# Nanobody binding at a helix and strand of acylphosphatase

A helix and a neighbouring strand, lined with acidic and basic side chains among a few hydrophobic ones, pose an awkward chemical problem. A binder has to displace water from polar groups and give them new partners while fitting two differently shaped surfaces. Here the site belongs to an acylphosphatase from Neoptera, and the binder is a nanobody (VHH). Nothing is measured in the lab: the structures are computed, and each effect is judged from the predicted interface.

Target sequence: MGIPDIRHLISVEFEVFGHVQGCYFTKYTRDLCKKAGITGWVKNSKQGTIVGKMQGPKEEVDKMIDWLSTKGSPGCQIEKCDLRNMGTLNRLDYKTFDIRF

Starting nanobody: DVQLVESGGGLVQPGGSLRLSCAASGRTSGLAQMGWFRQAPGKEREFVVAIGPGGRTLDAVSLEGRFTISRDNAKNTVYLQINSLRPEDTAVYYCASSQSVVTKPRRILPNMDYWGQGTLVTVSS

Modelled complex:
């Protein structure tokens, strides 16, 4: 074991466009984020998109971004995933990952 | 402010291979989708291949897998491996990046926020 790995925590806000509501997208997002050690929140927006915020290890957040922008929940059709305010963190602002209404 | 710098272009023979590099600097933490485009003389810029932050790729169907993108997160660099080069691959190759990830090929080019200056690839005998 040489130099220990230093994990980077990142924060990002996301908005997923497409036919993405009514297919349990928020439930899948919450469950996957919890398993990956990602905290934050997700909800259905009034504009028909899925919006939220993720904080966690960079590697896990990057994988979630790929899922949010390509696969998503069964039956959805994703057009794009916008990201805003991506940056590093010294500590997490949330203790868990919740669905908001 | 993101700066993208391509390298690795040059003159190659038909059937050869070439690897292009694109180094990103500046506010790279906001980059999500990165990709390669090309513009042959007298033609419009066209999509070649793209890669997301987690490594998932999307390529132009017409190129039949001859173009492979990869990403080195530690170096903030993306690569384009071009195999079985043909004279019609002669073009200026551009690296581009976006804060958004799109999966429909026709929407990838207009979605790009930052562009490199390009690197010339010439395929001739």
């Amino acid at each position: 074991m040489g130099i220990p790995d230093i994990r980077h925590l990142i924060s990002v806000e996301f908005e997923v466009f497409g036919h993405v509501q009514g297919c349990y997208f928020t439930k899948y997002t919450r469950d996957l984020c919890k398993k990956a050690g990602i905290t934050g929140w997700v909800k259905n927006s009034k504009q028909g998109t899925i919006v939220g915020k993720m904080q966690g290890p960079k590697e896990e957040v990057d994988k979630m971004i790929d899922w949010l922008s390509t696969k998503g929940s069964p039956g959805c059709q994703i057009e794009k995933c916008d990201l805003r305010n991506m940056g590093t963190l010294n500590r997490l602002d949330y203790k868990t990952f919740d669905i908001r209404f | 402010d993101v700066q993208l710098v391509e390298s690795g272009g040059g003159l190659v023979q038909p059937g050869g291979s070439l690897r292009l590099s694109c180094a990103a600097s500046g506010r790279t933490s906001g980059l999500a989708q990165m990709g390669w485009f090309r513009q042959a003389p007298g033609k419009e810029r066209e999509f070649v291949v793209a890669i997301g932050p987690g490594g998932r790729t999307l390529d132009a169907v017409s190129l039949e897998g001859r173009f492979t993108i990869s990403r080195d997160n530690a170096k903030n660099t993306v690569y384009l491996q071009i195999n079985s080069l043909r004279p019609e691959d002669t073009a200026v190759y551009y690296c581009a990046s976006s804060q958004s990830v799109v999966t429909k090929p026709r929407r990838i080019l207009p979605n790009m926020d930052y562009w490199g200056q390009g690197t010339l690839v010439t395929v001739s005998s």

Residues are numbered sequentially along each chain, not by an antibody scheme. The binder's CDR2 loop lies against the target helix around D66, while CDR3 makes backbone hydrogen bonds with the target strand at C81 and L83. All mutations are in the binder. Each design is built from and compared with the baseline, the best design so far.

## The CDR2 turn and the CDR3 strand

The first design is G54E+S100M. In CDR2, the G54 backbone hydrogen-bonds to target D66, and in CDR3, S100 rests against target D82 and hydrogen-bonds to it. Predicted binding is far weaker, and the nanobody has no reliable placement. Glutamate brings negative charge toward an aspartate and methionine removes a hydroxyl, so either could be responsible.

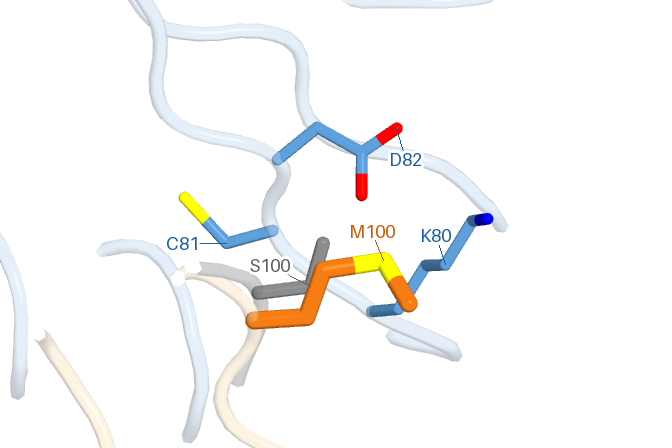
S100M is laid onto the earlier pose, with the old side chain gray, the new one orange and target K80, C81 and D82 blue. Here and below, any dashes link polar atoms that lie close in one sampled model; the description keeps to bonds found in a majority of the models.

S29L+G54Y changes a CDR1 serine that grazes target M86, along with the same glycine beside target D66. The design ranks far worse, and its docking is uncertain. A tyrosine ring may crowd the helix, though its effect cannot be separated from the leucine's.

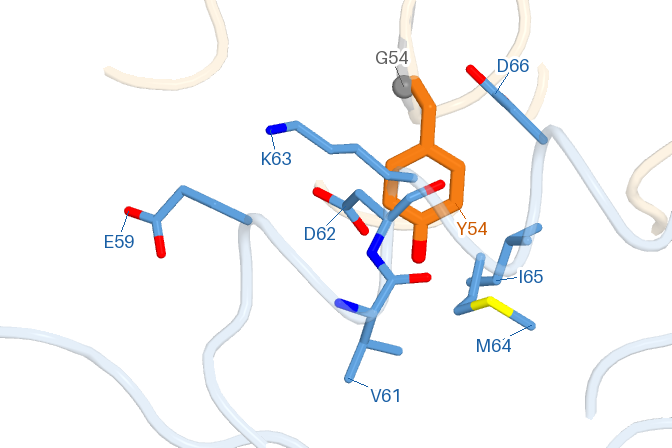
G54Y is overlaid on the earlier pose near target D62, K63 and D66.

V102P replaces a CDR3 valine that lies against target K80. The modelled interaction gets much weaker, leaving no dependable contacts to read. Proline restricts the backbone and may keep this stretch from following the target strand.

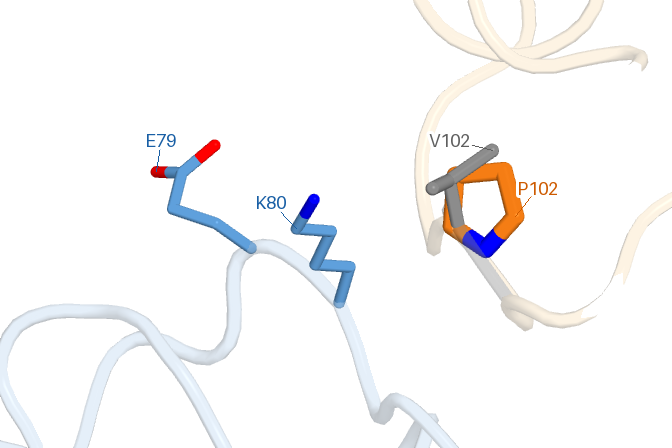
V102P is shown with target E79 and K80.

V101N alters the preceding valine, which touches target S69 and pairs its backbone with target C81. The mutation is expected to reduce affinity. The binding geometry is unresolved, but a polar amide may be a poor substitute for a branched hydrophobic group that favors an extended backbone.

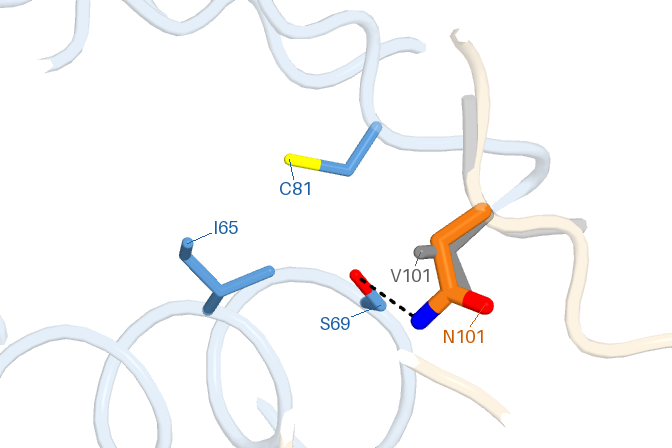
V101N is shown with target I65, S69 and C81.

G52D+R107I changes a CDR2 glycine in marginal contact with target D66 and a CDR3 arginine that forms a salt bridge with target E79. This design is predicted to bind far more weakly and cannot be placed with confidence. Repulsion between aspartates and removal of the arginine's charge are both plausible causes.

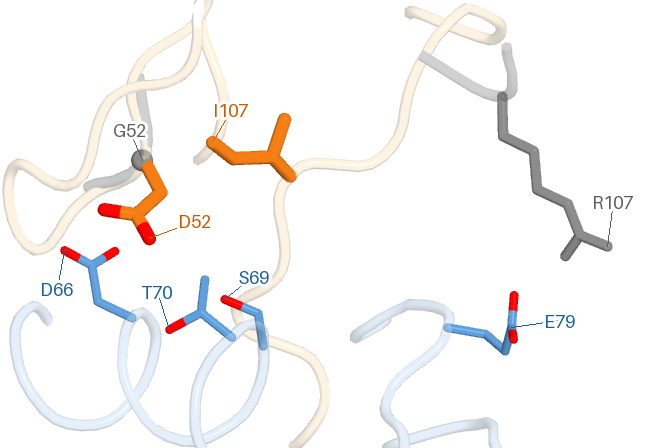
G52D+R107I is laid onto the earlier pose beside target D66, S69, T70 and E79.

## The helix face around target T70

R56Y replaces a CDR2 arginine that lies against target D66 and T70 and hydrogen-bonds to that aspartate through its backbone. Predicted binding is stronger, and R56Y enters the baseline. Tyrosine keeps the same contacts, so new partners do not explain the gain. Its flat ring may cover the helix better than a flexible, charged chain.

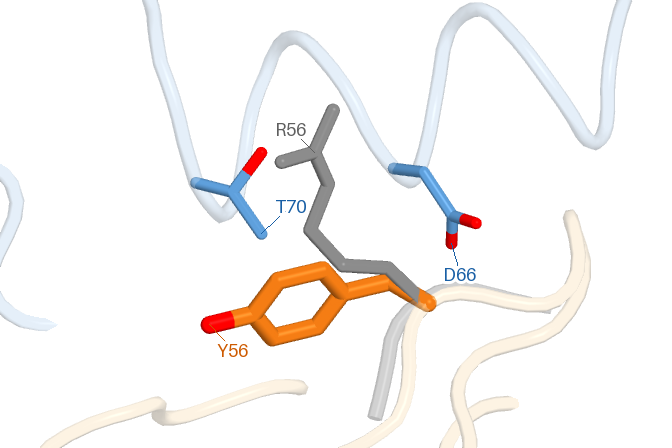
R56Y is shown against target D66 and T70.

Y56L exchanges that ring, with its contacts to target D66 and T70, for an aliphatic side chain. The design ranks worse, so tyrosine stays. Leucine also retains both partners and the backbone hydrogen bond, which suggests that shape or aromatic character matters beyond simple hydrophobicity.

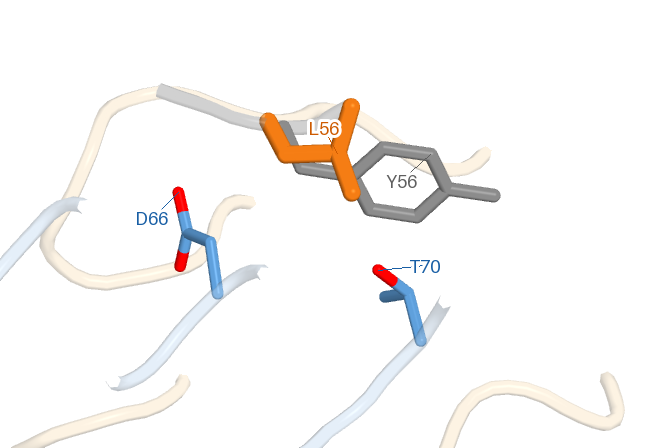
Y56L is shown against target D66 and T70.

G54K+V101F alters the glycine bonded to target D66 and the valine that meets target S69 and C81. The pair is expected to reduce affinity sharply, and no trustworthy arrangement emerges. Both mutations add bulk where the binder's backbone approaches the target, so either may obstruct it.

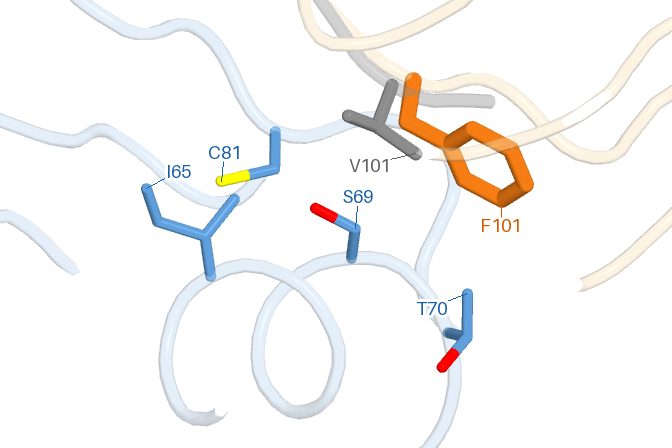
V101F is shown among target I65, S69, T70 and C81.

## The strand at target L83

A32P changes a CDR1 alanine that only brushes target L83. The modelled interaction gets stronger, and A32P is carried forward with R56Y. Proline now sits against that leucine. Its ring probably supplies useful nonpolar contact and may also steady the loop.

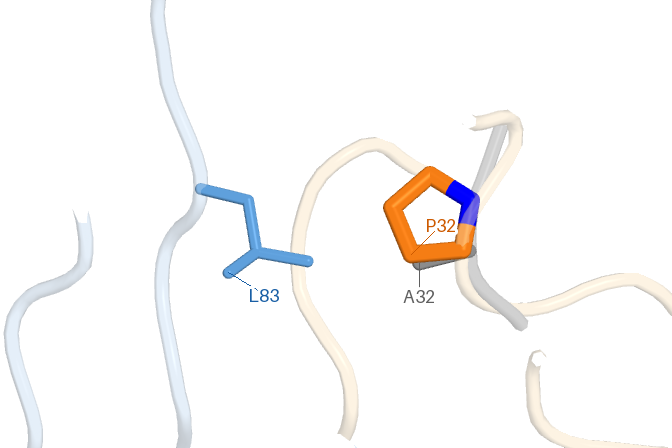
A32P is shown beside target L83.

Q99Y replaces the CDR3 glutamine whose backbone pairs with that of target L83. Predicted binding is essentially unchanged, and the baseline keeps glutamine. Tyrosine makes the same hydrogen bond, as might be expected of a contact that uses no side-chain atoms.

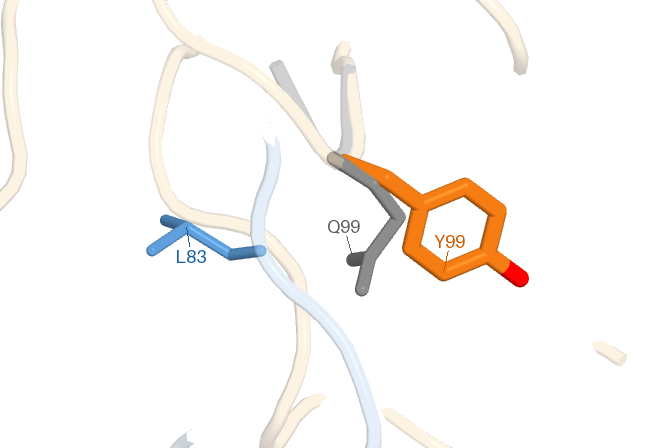
Q99Y is shown beside target L83.

## Around target D62 and D66

G54S adds a small side chain to the glycine whose backbone bonds to target D66. The design is predicted to bind more weakly. Serine keeps that bond, adds another to the same aspartate and touches target D62 and K63, while binder P53 gains contact with target D66. However, binder G55 loses its bond to target D66, and binder R107 its salt bridge to target E79. Making room for even serine seems to shift the interface.

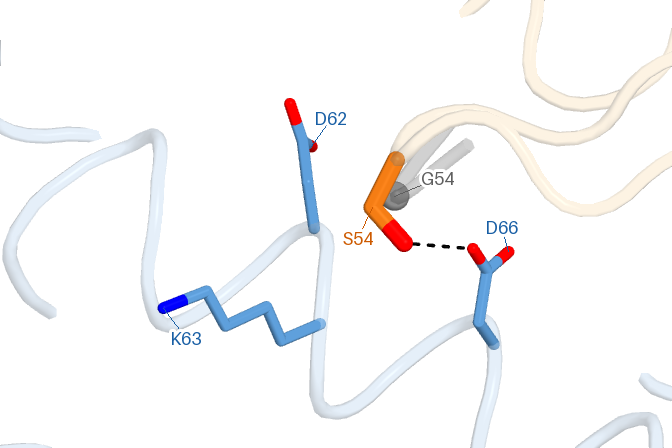
G54S is shown with target D62, K63 and D66.

G54E, now on its own, puts glutamate at the same position next to target D66. It ranks far worse, with no credible docking. This mutation is thus sufficient for a large predicted loss, probably through crowding compounded by charge repulsion.

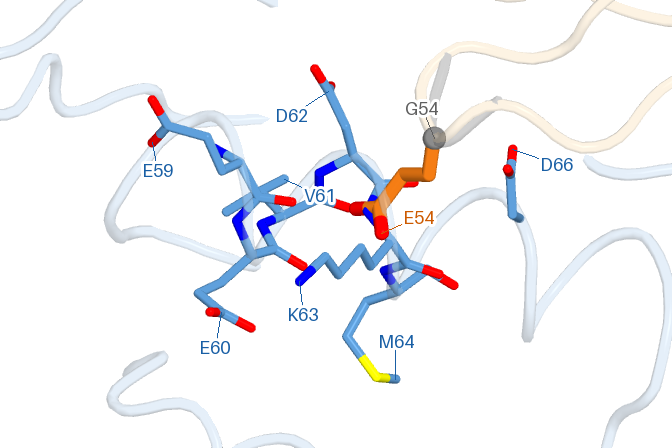
G54E is overlaid on the earlier pose near target E59, D62, K63 and D66.

S29L+G54Q changes S29, which in this baseline hydrogen-bonds to the backbone of target M86, and again the glycine bonded to target D66. Predicted binding is much weaker. Leucine touches target K58, M86 and G87, and glutamine touches target D62, K63 and D66. Binder T103 gains hydrogen bonds to the backbone of target I78 and E79. Yet binder positions 54 and 55 lose their backbone bonds to target D66, and binder P53 leaves target D62 and I65. The added contacts apparently cannot compensate for an unseated CDR2, although neither mutation is isolated.

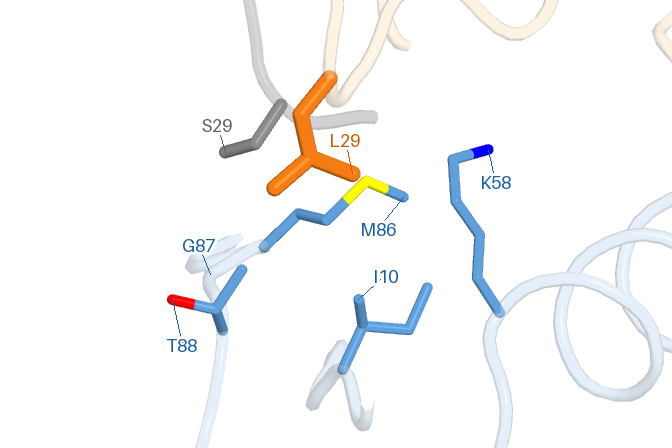
S29L is shown near target K58, M86 and G87.

G52S+Q99H changes the glycine that skims target D66 and the glutamine paired with target L83. The combination is expected to enhance affinity, and both mutations join the baseline. Serine makes a new hydrogen bond to target D66, while histidine preserves the backbone pairing. A small hydroxyl suits a carboxylate and is a plausible explanation, but the credit belongs to the pair.

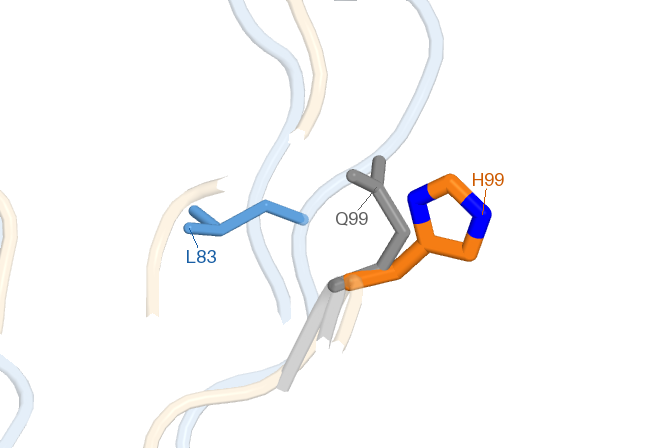
Q99H is shown beside target L83.

P53S replaces the CDR2 proline resting on target D62 and I65. The modelled interaction gets weaker. Serine hydrogen-bonds to target D62 but gives up the packing, while binder G54 loses its bond to target D66 and binder V102 its contact with target K80. Proline likely both covers nonpolar surface and holds the turn in shape.

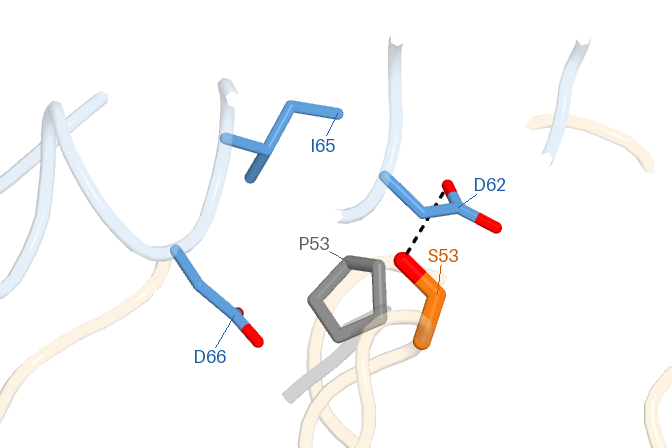
P53S is shown with target D62, I65 and D66.

S52D+H99N alters the serine bonded to target D66 and the histidine paired with target L83. The design ranks far worse, and its position on the target is uncertain. Putting a carboxylate in place of a donor next to an aspartate is probably unfavorable, though the asparagine may contribute.

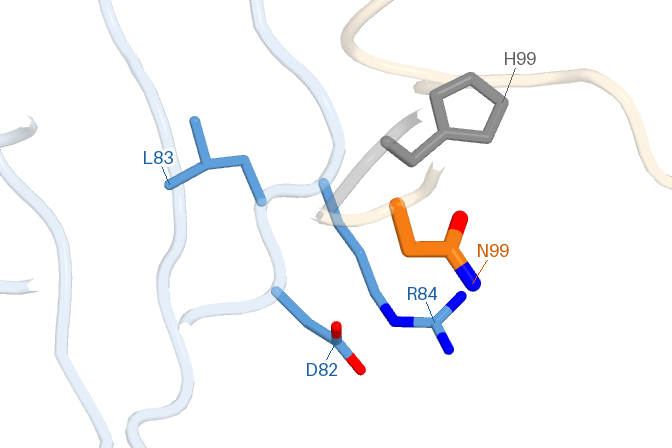
H99N is shown with target D82, L83 and R84.

## Across the strand and helix

T103P changes a CDR3 threonine that leans on target T70. Predicted binding stays about level, so threonine is retained. Proline keeps that contact and also reaches target I78, suggesting that the loop accepts a ring here without profiting from it.

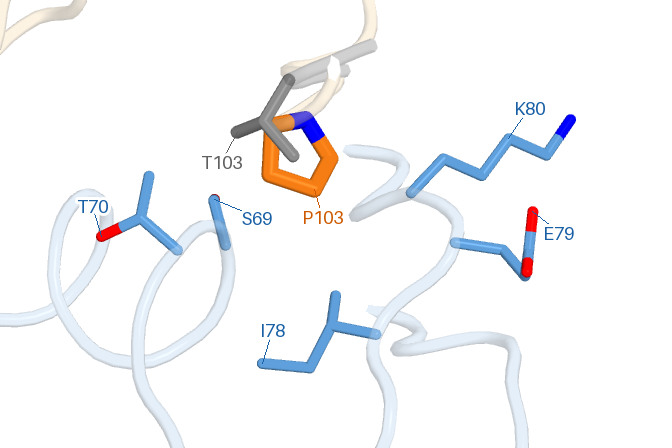
T103P is shown near target S69, T70 and I78.

S100P replaces the serine that touches and hydrogen-bonds to target D82. A large reduction in affinity is expected, and the complex has no dependable geometry. Proline removes the hydroxyl and may distort the backbone between binder H99 and V101, both of which pair with the target strand.

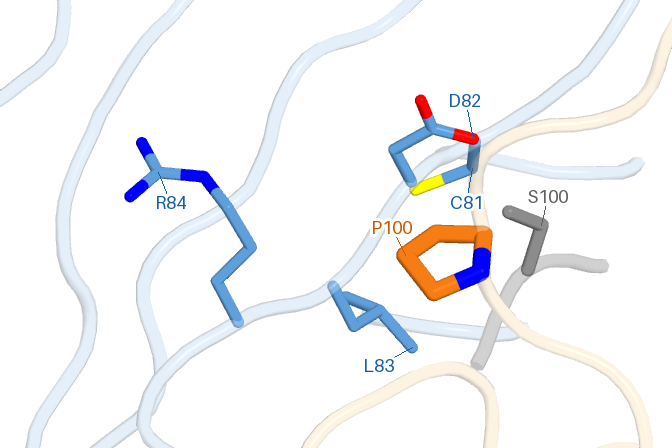
S100P is laid onto the earlier pose beside target C81, D82, L83 and R84.

S52N puts an amide in place of the hydroxyl bonded to target D66. The nanobody is predicted to bind far more weakly. Asparagine makes only glancing contact with target D66, S69 and T70, the hydrogen bond is gone, and binder R107 loses its salt bridge to target E79. Since asparagine is neutral, size and geometry appear to matter here even without charge repulsion.

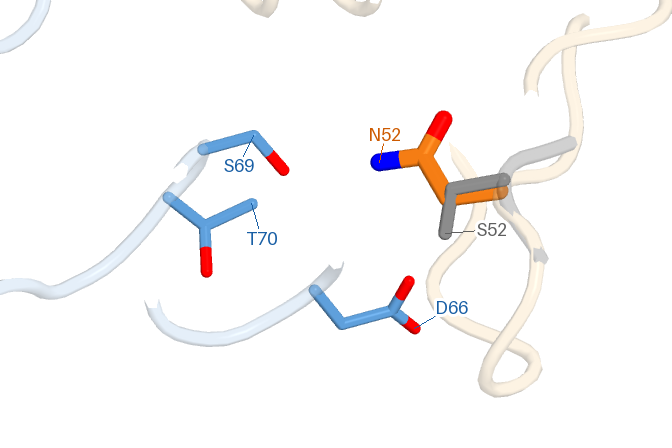
S52N is shown with target D66, S69 and T70.

## The whole interface

The best design overall is A32P+G52S+R56Y+Q99H, which ranks far better than the starting nanobody.

Final sequence: DVQLVESGGGLVQPGGSLRLSCAASGRTSGLPQMGWFRQAPGKEREFVVAISPGGYTLDAVSLEGRFTISRDNAKNTVYLQINSLRPEDTAVYYCASSHSVVTKPRRILPNMDYWGQGTLVTVSS

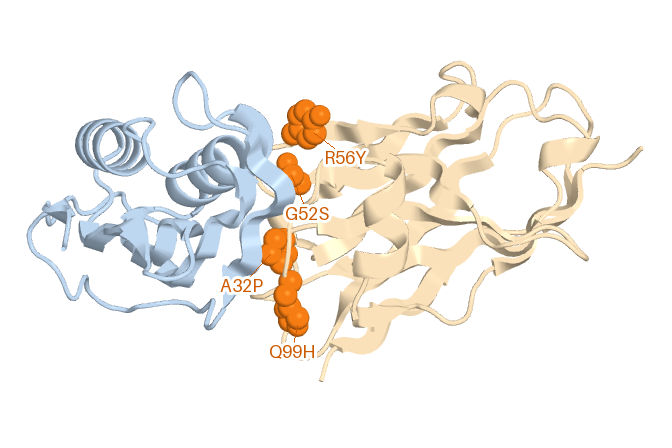
The final complex shows the target in pale blue and the binder in pale orange, with side chains that differ from the start as orange spheres.

On the helix, the predictions favor a compact CDR2 turn that surrounds target D66 with hydrogen bonds, from binder S52 and the backbones of G54, G55 and Y56. They prefer a small residue at binder position 52, proline at 53 against target D62 and I65, and glycine at 54. At position 56, over target T70, tyrosine outranks both arginine and leucine.

Along the strand, they favor keeping the backbones of binder positions 99 and 101 paired with target L83 and C81. Position 99 accepts several side chains, while serine at 100 and valines at 101 and 102 are preferred over the few alternatives tried. Binder P32 adds nonpolar contact with target L83. The best design also has binder S29 bonded to target M86 and binder R107 bridged to target E79, though neither position is tested alone.

The predictions argue against any side chain at binder position 54, aspartate or asparagine at 52, and proline at 100 or 102, although proline is tolerated at 103. They also disfavor extra contacts that come at the expense of the backbone hydrogen bonds to target D66.